Interviewer: How does a small helical binder cover exposed hydrophobic side chains while accommodating the charged ones around them? That is the problem at this site on the potassium transporter TrkA from Thermoprotei.

The target is: MRILIIGGGSVTYELLSTISKHKELKKHDIAVVEINPRRAEEISKAFDVTVVNGDATDISLFESQATSSINLSDFDVVIALTDRDEVNVFVLTLAKHYGVNLRMARVKSSKIADMLVKLDLGIPVIVPSVIGNIFRTYLDTLTEPKILGEVGEYKIYGIVLTSTDKATNKKVEELQLPEDVKIMFMFNGVEFTIPSKEDVLKEGTLLYVLAKEASVEDITKIFKG

The starting binder, a 63-residue minibinder, is: MSEKELEIIDKAKKRFEKKKKIFEKELKGEEDFETYRLEFYYSILLDEIERALKELKEEEKKQ

Predicted starting complex, target first:
């Protein structure tokens, strides 16, 4: 099959990495459109795919008369994987107009997903809402730190400060963190910030803490008591 | 952590702040940005965390 992928971000990189490991999937002819020229070059070097550096919202990119253009009618499958729902909807709309039979899009909104189905624009693949993920993180970390991500010996912990926690109402500099424990980011319910030494850690603050080898128990003793 | 590991973490923090400032300046008043501001910044935060974790793993391999 001929497959067109719109967007060259982390989702596309993950998909292409998966495809490159499976001989049955490697039989497909894959093209990628990426607006960022550095990212387009990275994909071209990493994978055996055709890469076009272009703006998917520019209709002229898809007109057959341009030598570097992509003709949508030549593809069996279009997959819209940008991080912008409006771009993905636009791409699927164009793909339908040019007669592409299998159309898929990454979407963040369940309402947009429903609309894609109702209007027969394509198959939505829903990613969780960012706001819903923030609330889930708050709920999951109220009683103990949670590992949000892990690579090798490095972990990123989510920690929500409560009124009784050891770290609550202390300045960042007062915590005397081990050298292997760093607060990377904070969320106060309104915005994400970088901690400064003078910042007072208030109740309800969500901390993103990077640690080398430290366990949940170690992190709990430092921040919660 | 080593000095190089601490530099990786500090650079991730600095890149987050720089991207945040740039996007505020260039996208201020855009409907999608204003509507999804928190989601936009959370995506940048996750990207910088992921990048930092990968760079830390690569630094570990050089040891």
């Amino acid at each position: 099959m001929r497959i067109l992928i719109i967007g060259g971000g982390s989702v596309t990189y993950e998909l292409l990495s998966t495809i490159s490991k499976h001989k049955e999937l490697k039989k497909h002819d894959i093209a990628v459109v990426e607006i960022n020229p550095r990212r387009a070059e990275e994909i071209s070097k990493a994978f055996d795919v055709t890469v076009v550096n272009g703006d998917a919202t520019d209709i002229s990119l898809f007109e057959s008369q341009a030598t570097s253009s992509i003709n949508l009618s030549d593809f069996d499958v279009v997959i819209a994987l940008t991080d912008r729902d409006e771009v993905n909807v636009f791409v699927l709309t164009l793909a339908k107009h040019y007669g592409v039979n299998l159309r898929m899009a990454r979407v963040k909104s369940s309402k947009i997903a429903d609309m894609l189905v109702k209007l027969d624009l394509g198959i939505p693949v829903i990613v969780p809402s960012v706001i819903g993920n923030i609330f889930r993180t708050y709920l999951d970390t109220l009683t103990e730190p949670k590992i949000l991500g892990e690579v090798g010996e490095y972990k990123i912990y989510g920690i929500v400060l409560t009124s009784t926690d050891k770290a609550t109402n202390k300045k960042v500099e007062e915590l005397q963190l081990p050298e292997d424990v760093k607060i990377m980011f904070m969320f106060n319910g309104v915005e994400f910030t970088i901690p400064s030494k003078e910042d007072v850690l208030k109740e309800g603050t969500l901390l993103y803490v990077l640690a080398k080898e430290a366990s949940v128990e170690d992190i709990t003793k430092i921040f919660k008591g | 952590m080593s000095e190089k590991e601490l530099e990786i973490i500090d650079k991730a923090k600095k890149r987050f702040e720089k991207k945040k400032k740039i996007f505020e300046k260039e996208l201020k008043g855009e409907e999608d940005f204003e509507t999804y501001r928190l989601e936009f910044y959370y995506s940048i935060l996750l990207d910088e965390i992921e990048r930092a974790l990968k760079e830390l793993k690569e630094e570990e391999k050089k040891q």

Designer: Every structure and binding effect here is computed, not measured. The binder lays two helices across the target's strands and loops. Each candidate is compared with the parent, the best design so far.

Interviewer: After p.Phe16Ile + p.Tyr41Phe + p.Tyr42Trp, does the binder attach better?

Designer: No, it is predicted to attach far less well, with no reliable placement. In the parent, Phe16 rests against target Phe185, Phe192 and Ile194, Tyr42 meets target Val130 and Phe192, and Tyr41 grazes that same phenylalanine. Reshaping this aromatic cluster may spoil its fit.

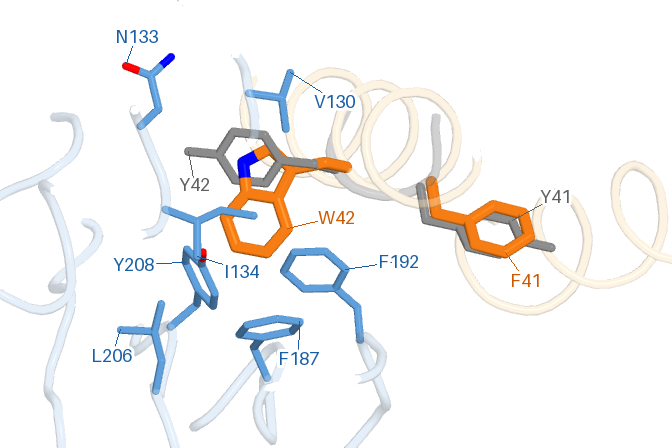
Binder p.Tyr42Trp + p.Tyr41Phe on the parent's pose near target Val130 and Phe192, with old side chains gray, new ones orange and target residues blue. The close-ups each come from a single predicted structure, whose polar contacts are dashed; the text counts only contacts that most of the models share.

Interviewer: How does p.Glu39Gln + p.Tyr41Phe + p.Leu56Asn affect affinity?

Designer: Predicted affinity falls sharply, and the pose is uncertain. Neutral glutamine cannot keep Glu39's salt bridge to target Lys108, and polar asparagine seems a poor substitute for Leu56 against target Tyr154 and Leu210.

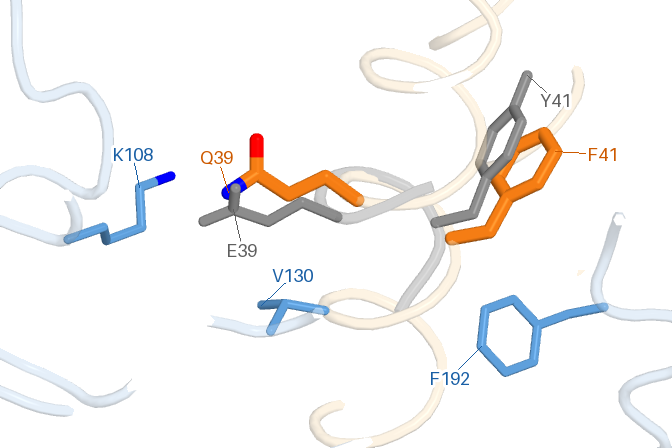
Binder p.Glu39Gln + p.Tyr41Phe on the parent's pose, with target Lys108, Val130 and Phe192.

Interviewer: Does p.Leu38Trp + p.Glu48Val + p.Leu53Val make the binder less effective?

Designer: Yes, far less in the prediction, which finds no convincing arrangement. Leu38 lies against target Phe187 and Phe192, where tryptophan may be too bulky. Valine shortens Leu53's reach toward target Val151 and Tyr154, while Glu48 only skims the target.

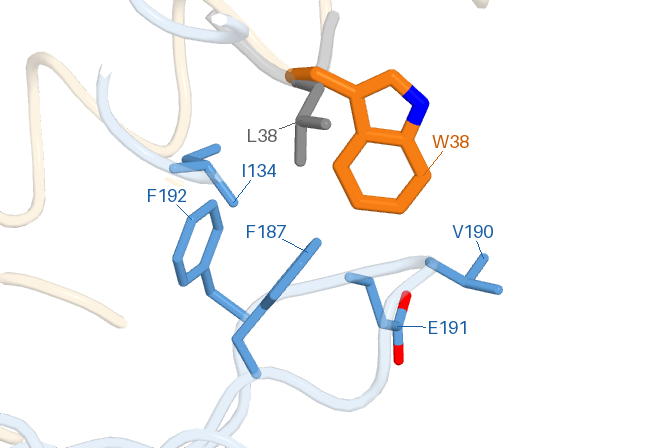
Binder p.Leu38Trp on the parent's pose, with target Ile134, Phe187 and Phe192.

Interviewer: Is p.Glu17Asn + p.Leu45Phe a help or a hindrance?

Designer: A predicted hindrance, with no dependable pose. Glu17 leans on target Ile194, and Leu45 nestles among target Phe185, Phe192 and Tyr208. A rigid ring might crowd those aromatics, though asparagine, a weak helix former, could also be responsible.

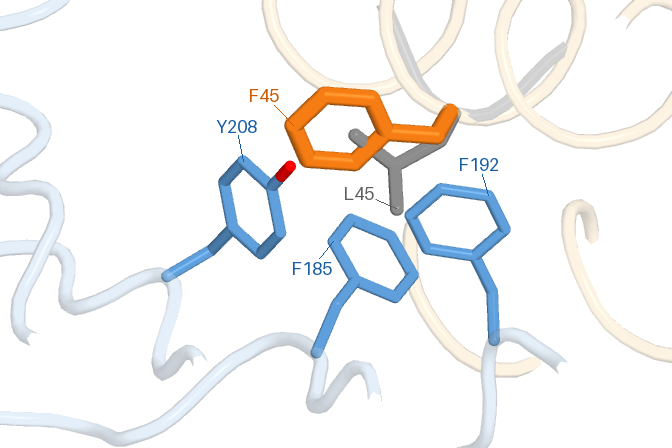
Binder p.Leu45Phe on the parent's pose, with target Phe185, Phe192 and Tyr208.

Interviewer: Is the p.Leu6Gln + p.Phe16Pro + p.Leu38Met version a better binder than the parent?

Designer: No, a poorer one by prediction, and its position is unresolved. Proline removes Phe16's ring and probably disrupts the first helix. That obscures any effect of replacing Leu6, beside target Lys182, or Leu38.

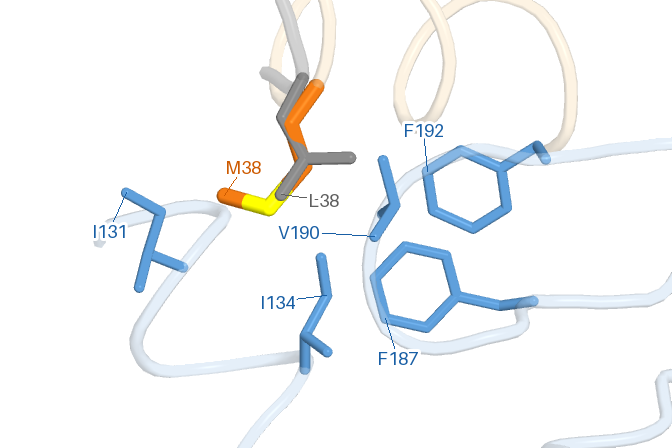
Binder p.Leu38Met on the parent's pose, with target Ile134, Phe187 and Phe192.

Interviewer: Does it attach better after p.Lys13Gln + p.Lys57Asp?

Designer: Yes, it is predicted to, and this becomes the parent. Lys13 hydrogen-bonds to the backbone of target Ile183, whereas Gln13 bonds to that of Met184. An amide can both donate and accept, which may suit exposed strand backbone. Asp57 keeps the contact with target Val151, and binder Leu53 gains target Gly149 and Lys155. Neither mutation can take sole credit.

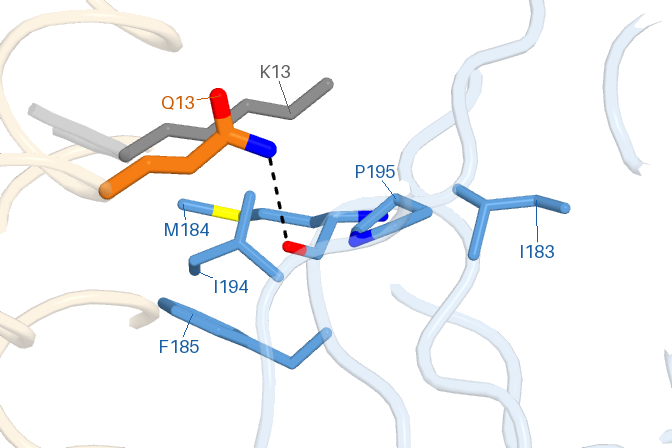
Binder p.Lys13Gln, with target Ile183, Met184 and Ile194.

Interviewer: What does p.Glu50Gln + p.Lys54Ile do to affinity?

Designer: Nothing discernible in the prediction, so the parent stays. Glu50 has no steady partner and Lys54 only brushes target Val151. Both replacements merely graze that valine.

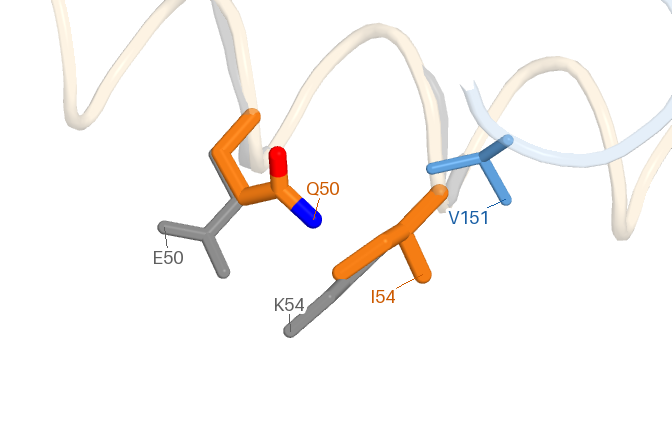
Binder p.Lys54Ile + p.Glu50Gln near target Val151, with the parent laid onto the new pose.

Interviewer: Does p.Tyr36Ala + p.Arg37Leu + p.Leu56Tyr render it less effective?

Designer: Yes, far less by computation, and no trustworthy pose emerges. Tyr36 has no steady contact here, but leucine forfeits Arg37's salt bridge to target Glu191. Tyrosine may also overfill Leu56's place against target Tyr154 and Leu210.

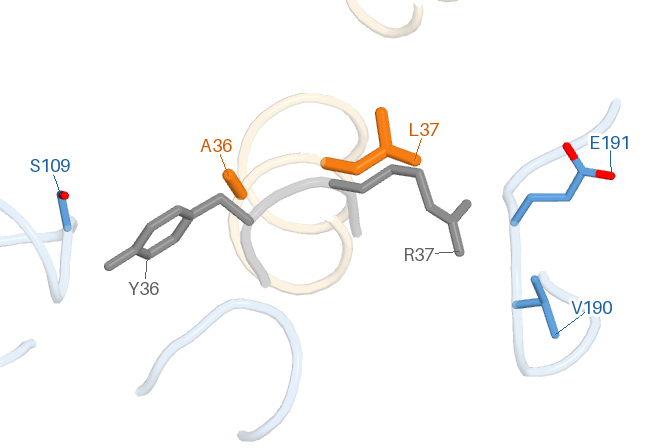
Binder p.Tyr36Ala + p.Arg37Leu, with target Ser109, Val190 and Glu191.

Interviewer: What is your verdict on p.Leu38Phe + p.Glu39Phe + p.Leu53Phe?

Designer: A large predicted hindrance. Yet Phe38 adds target Ile134 and Phe187, Phe39 retains target Val130, and Phe53 adds target Glu150 and Ile156. The contacts do not explain the loss: touching more need not mean fitting better.

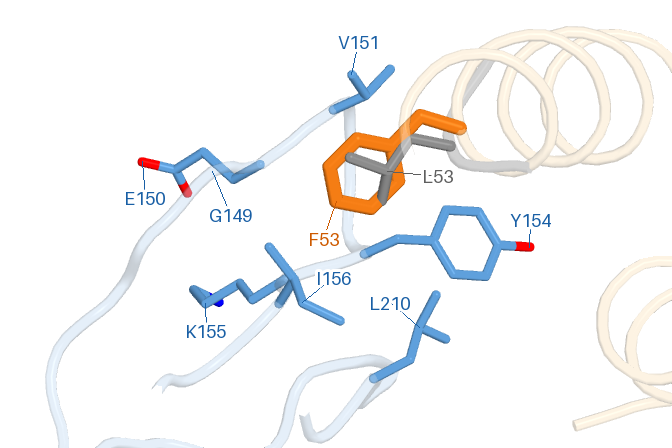
Binder p.Leu53Phe near target Val151, Tyr154 and Ile156, with the parent laid onto the new pose.

Interviewer: Is p.Ile9Thr + p.Glu17Lys a better binder?

Designer: No, it is predicted to be poorer. Thr9 keeps Ile9's contacts with target Lys182 and Leu210 and hydrogen-bonds to the lysine, while Lys17 scarcely reaches target Ile194. The binder shifts, and its Arg37 loses the salt bridge to target Glu191, which may outweigh the new bond.

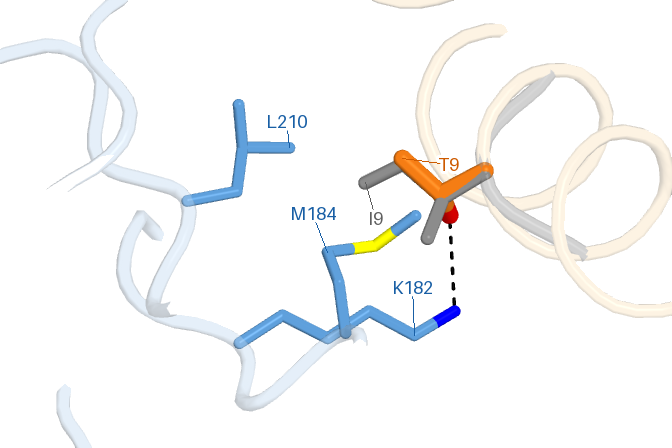
Binder p.Ile9Thr near target Lys182, Met184 and Leu210, with the parent laid onto the new pose.

Interviewer: Does p.Leu27Met + p.Leu53Arg + p.Asp57Asn improve attachment?

Designer: No, predicted attachment is far weaker. Position 27 stays off the interface, and Asn57 still meets target Val151. Arg53 loses Leu53's contacts with target Tyr154 and Lys155 and brings a charge beside target Ile156 and Leu210, a plausible cost.

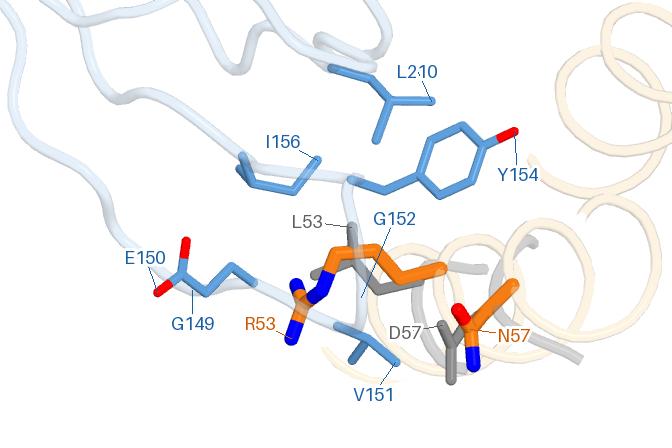
Binder p.Leu53Arg + p.Asp57Asn, with target Val151, Tyr154, Ile156 and Leu210.

Interviewer: How does affinity respond to p.Glu5Ile + p.Gln13Lys?

Designer: It drops steeply in the model. Isoleucine gives up Glu5's hydrogen bond to target Tyr154 and salt bridge to target Lys212. Lys13 returns to the backbone of target Ile183. Both changes could contribute.

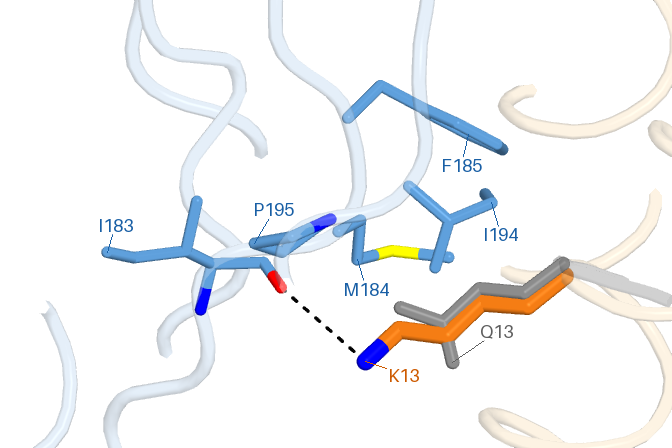
Binder p.Gln13Lys, with target Ile183, Met184 and Ile194.

Interviewer: Is the binder less effective with p.Phe40Leu + p.Tyr42Val + p.Asp57Lys?

Designer: Yes, it is expected to be far less effective. Tyr42 spans target Val130, Asn133 and Phe192, but valine reaches only Phe192, and the pose shifts. The missing ring is a likely cause, since position 40 has no steady contact and Lys57 still meets target Val151.

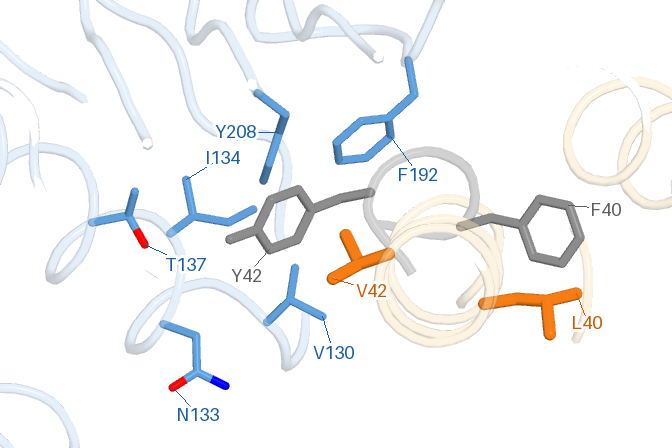
Binder p.Tyr42Val + p.Phe40Leu, with target Val130, Asn133 and Phe192.

Interviewer: Does p.Tyr41Thr + p.Glu50Gln + p.Lys54Ile help or hinder?

Designer: It is predicted to help, and becomes the parent. Tyr41 lies against target Glu191, whereas Thr41 just skims target Phe192. Gln50 and Ile54 hardly engage and make no difference as a pair on the same parent, which points to threonine, at least in their company. Perhaps less bulk lets the helix settle, though the contacts show no clear reason.

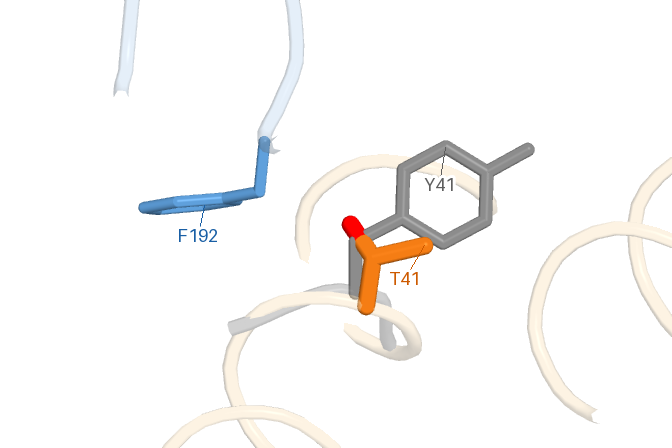
Binder p.Tyr41Thr near target Phe192, with the previous parent laid onto the new pose.

Interviewer: Is p.Glu17Ala + p.Tyr36Arg + p.Leu45Met a better binder than that parent?

Designer: Yes, it is the better predicted binder and is carried forward. Ala17 largely withdraws from target Ile194, which binder Phe16 now touches, and Arg36 drops Tyr36's contact with target Asp83. Met45 keeps Leu45's partners, target Phe185, Phe192 and Tyr208. Its flexible chain may fit them better than leucine or phenylalanine, but its contribution is not isolated.

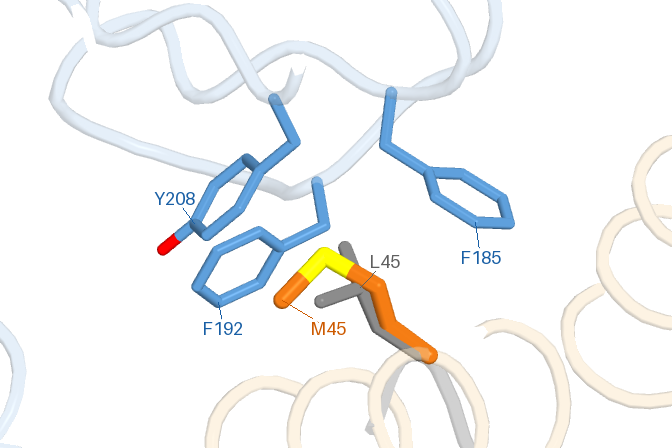
Binder p.Leu45Met among target Phe185, Phe192 and Tyr208, with the previous parent laid onto the new pose.

Interviewer: Does it attach better after p.Thr41Leu + p.Gln50Glu + p.Ile54Lys?

Designer: No, it is predicted to attach less well. In this parent, Gln50 hydrogen-bonds to the backbone of target Ser10, and Ile54 rests on target Tyr13. Both contacts vanish, and Glu50 sits near the like charge of target Glu14. Leu41 presses on target Phe192, restoring bulk that may be unwelcome.

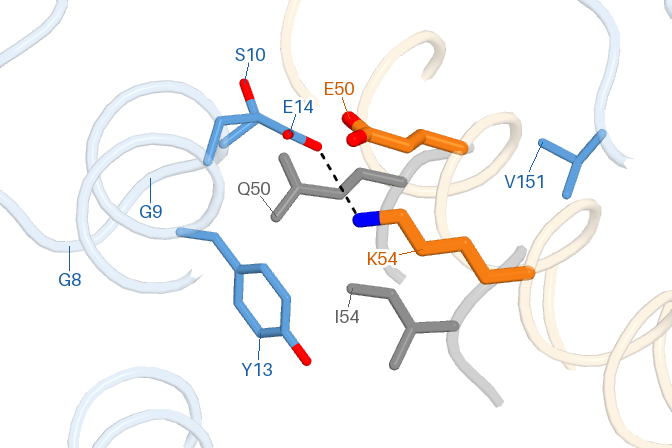
Binder p.Gln50Glu + p.Ile54Lys, with target Ser10, Tyr13 and Glu14.

Interviewer: Which design comes out best overall?

Designer: The one carrying p.Lys13Gln + p.Glu17Ala + p.Tyr36Arg + p.Tyr41Thr + p.Leu45Met + p.Glu50Gln + p.Lys54Ile + p.Lys57Asp. It is predicted to bind far better than the start, with a confidently modelled interface.

Its sequence is: MSEKELEIIDKAQKRFAKKKKIFEKELKGEEDFETRRLEFTYSIMLDEIQRALIELDEEEKKQ

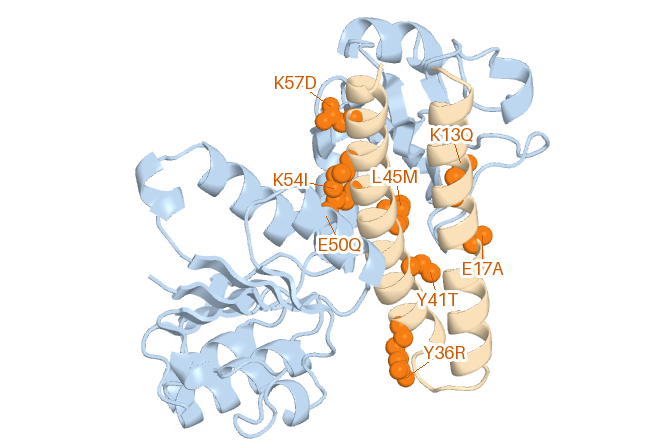
The final complex, with the target pale blue, the binder pale orange and side chains that differ from the start as orange spheres.

Interviewer: What does this target want from a binder?

Designer: The predictions favor a closely fitted hydrophobic center: binder Phe16, Leu38, Tyr42, Met45 and Ile49 over the patch around target Phe185 and Phe192, with leucines at 53 and 56 against target Tyr154 and Leu210. Around it, they favor glutamines at 13 and 50 for bonding to target backbone, isoleucine at 54 against target Tyr13, and a small residue at 41. Complementary charges line the rim, with binder Glu5 facing target Lys212, and binder Lys20 and Arg37 facing target Glu191.

Because the mutations come in groups, the warnings are inferences. The predictions argue against larger rings at 38, 45, 53 or 56, removing the rings at 16 or 42, proline within a helix, polar or charged replacements at 53 and 56, and giving up the salt bridges at 5 and 37.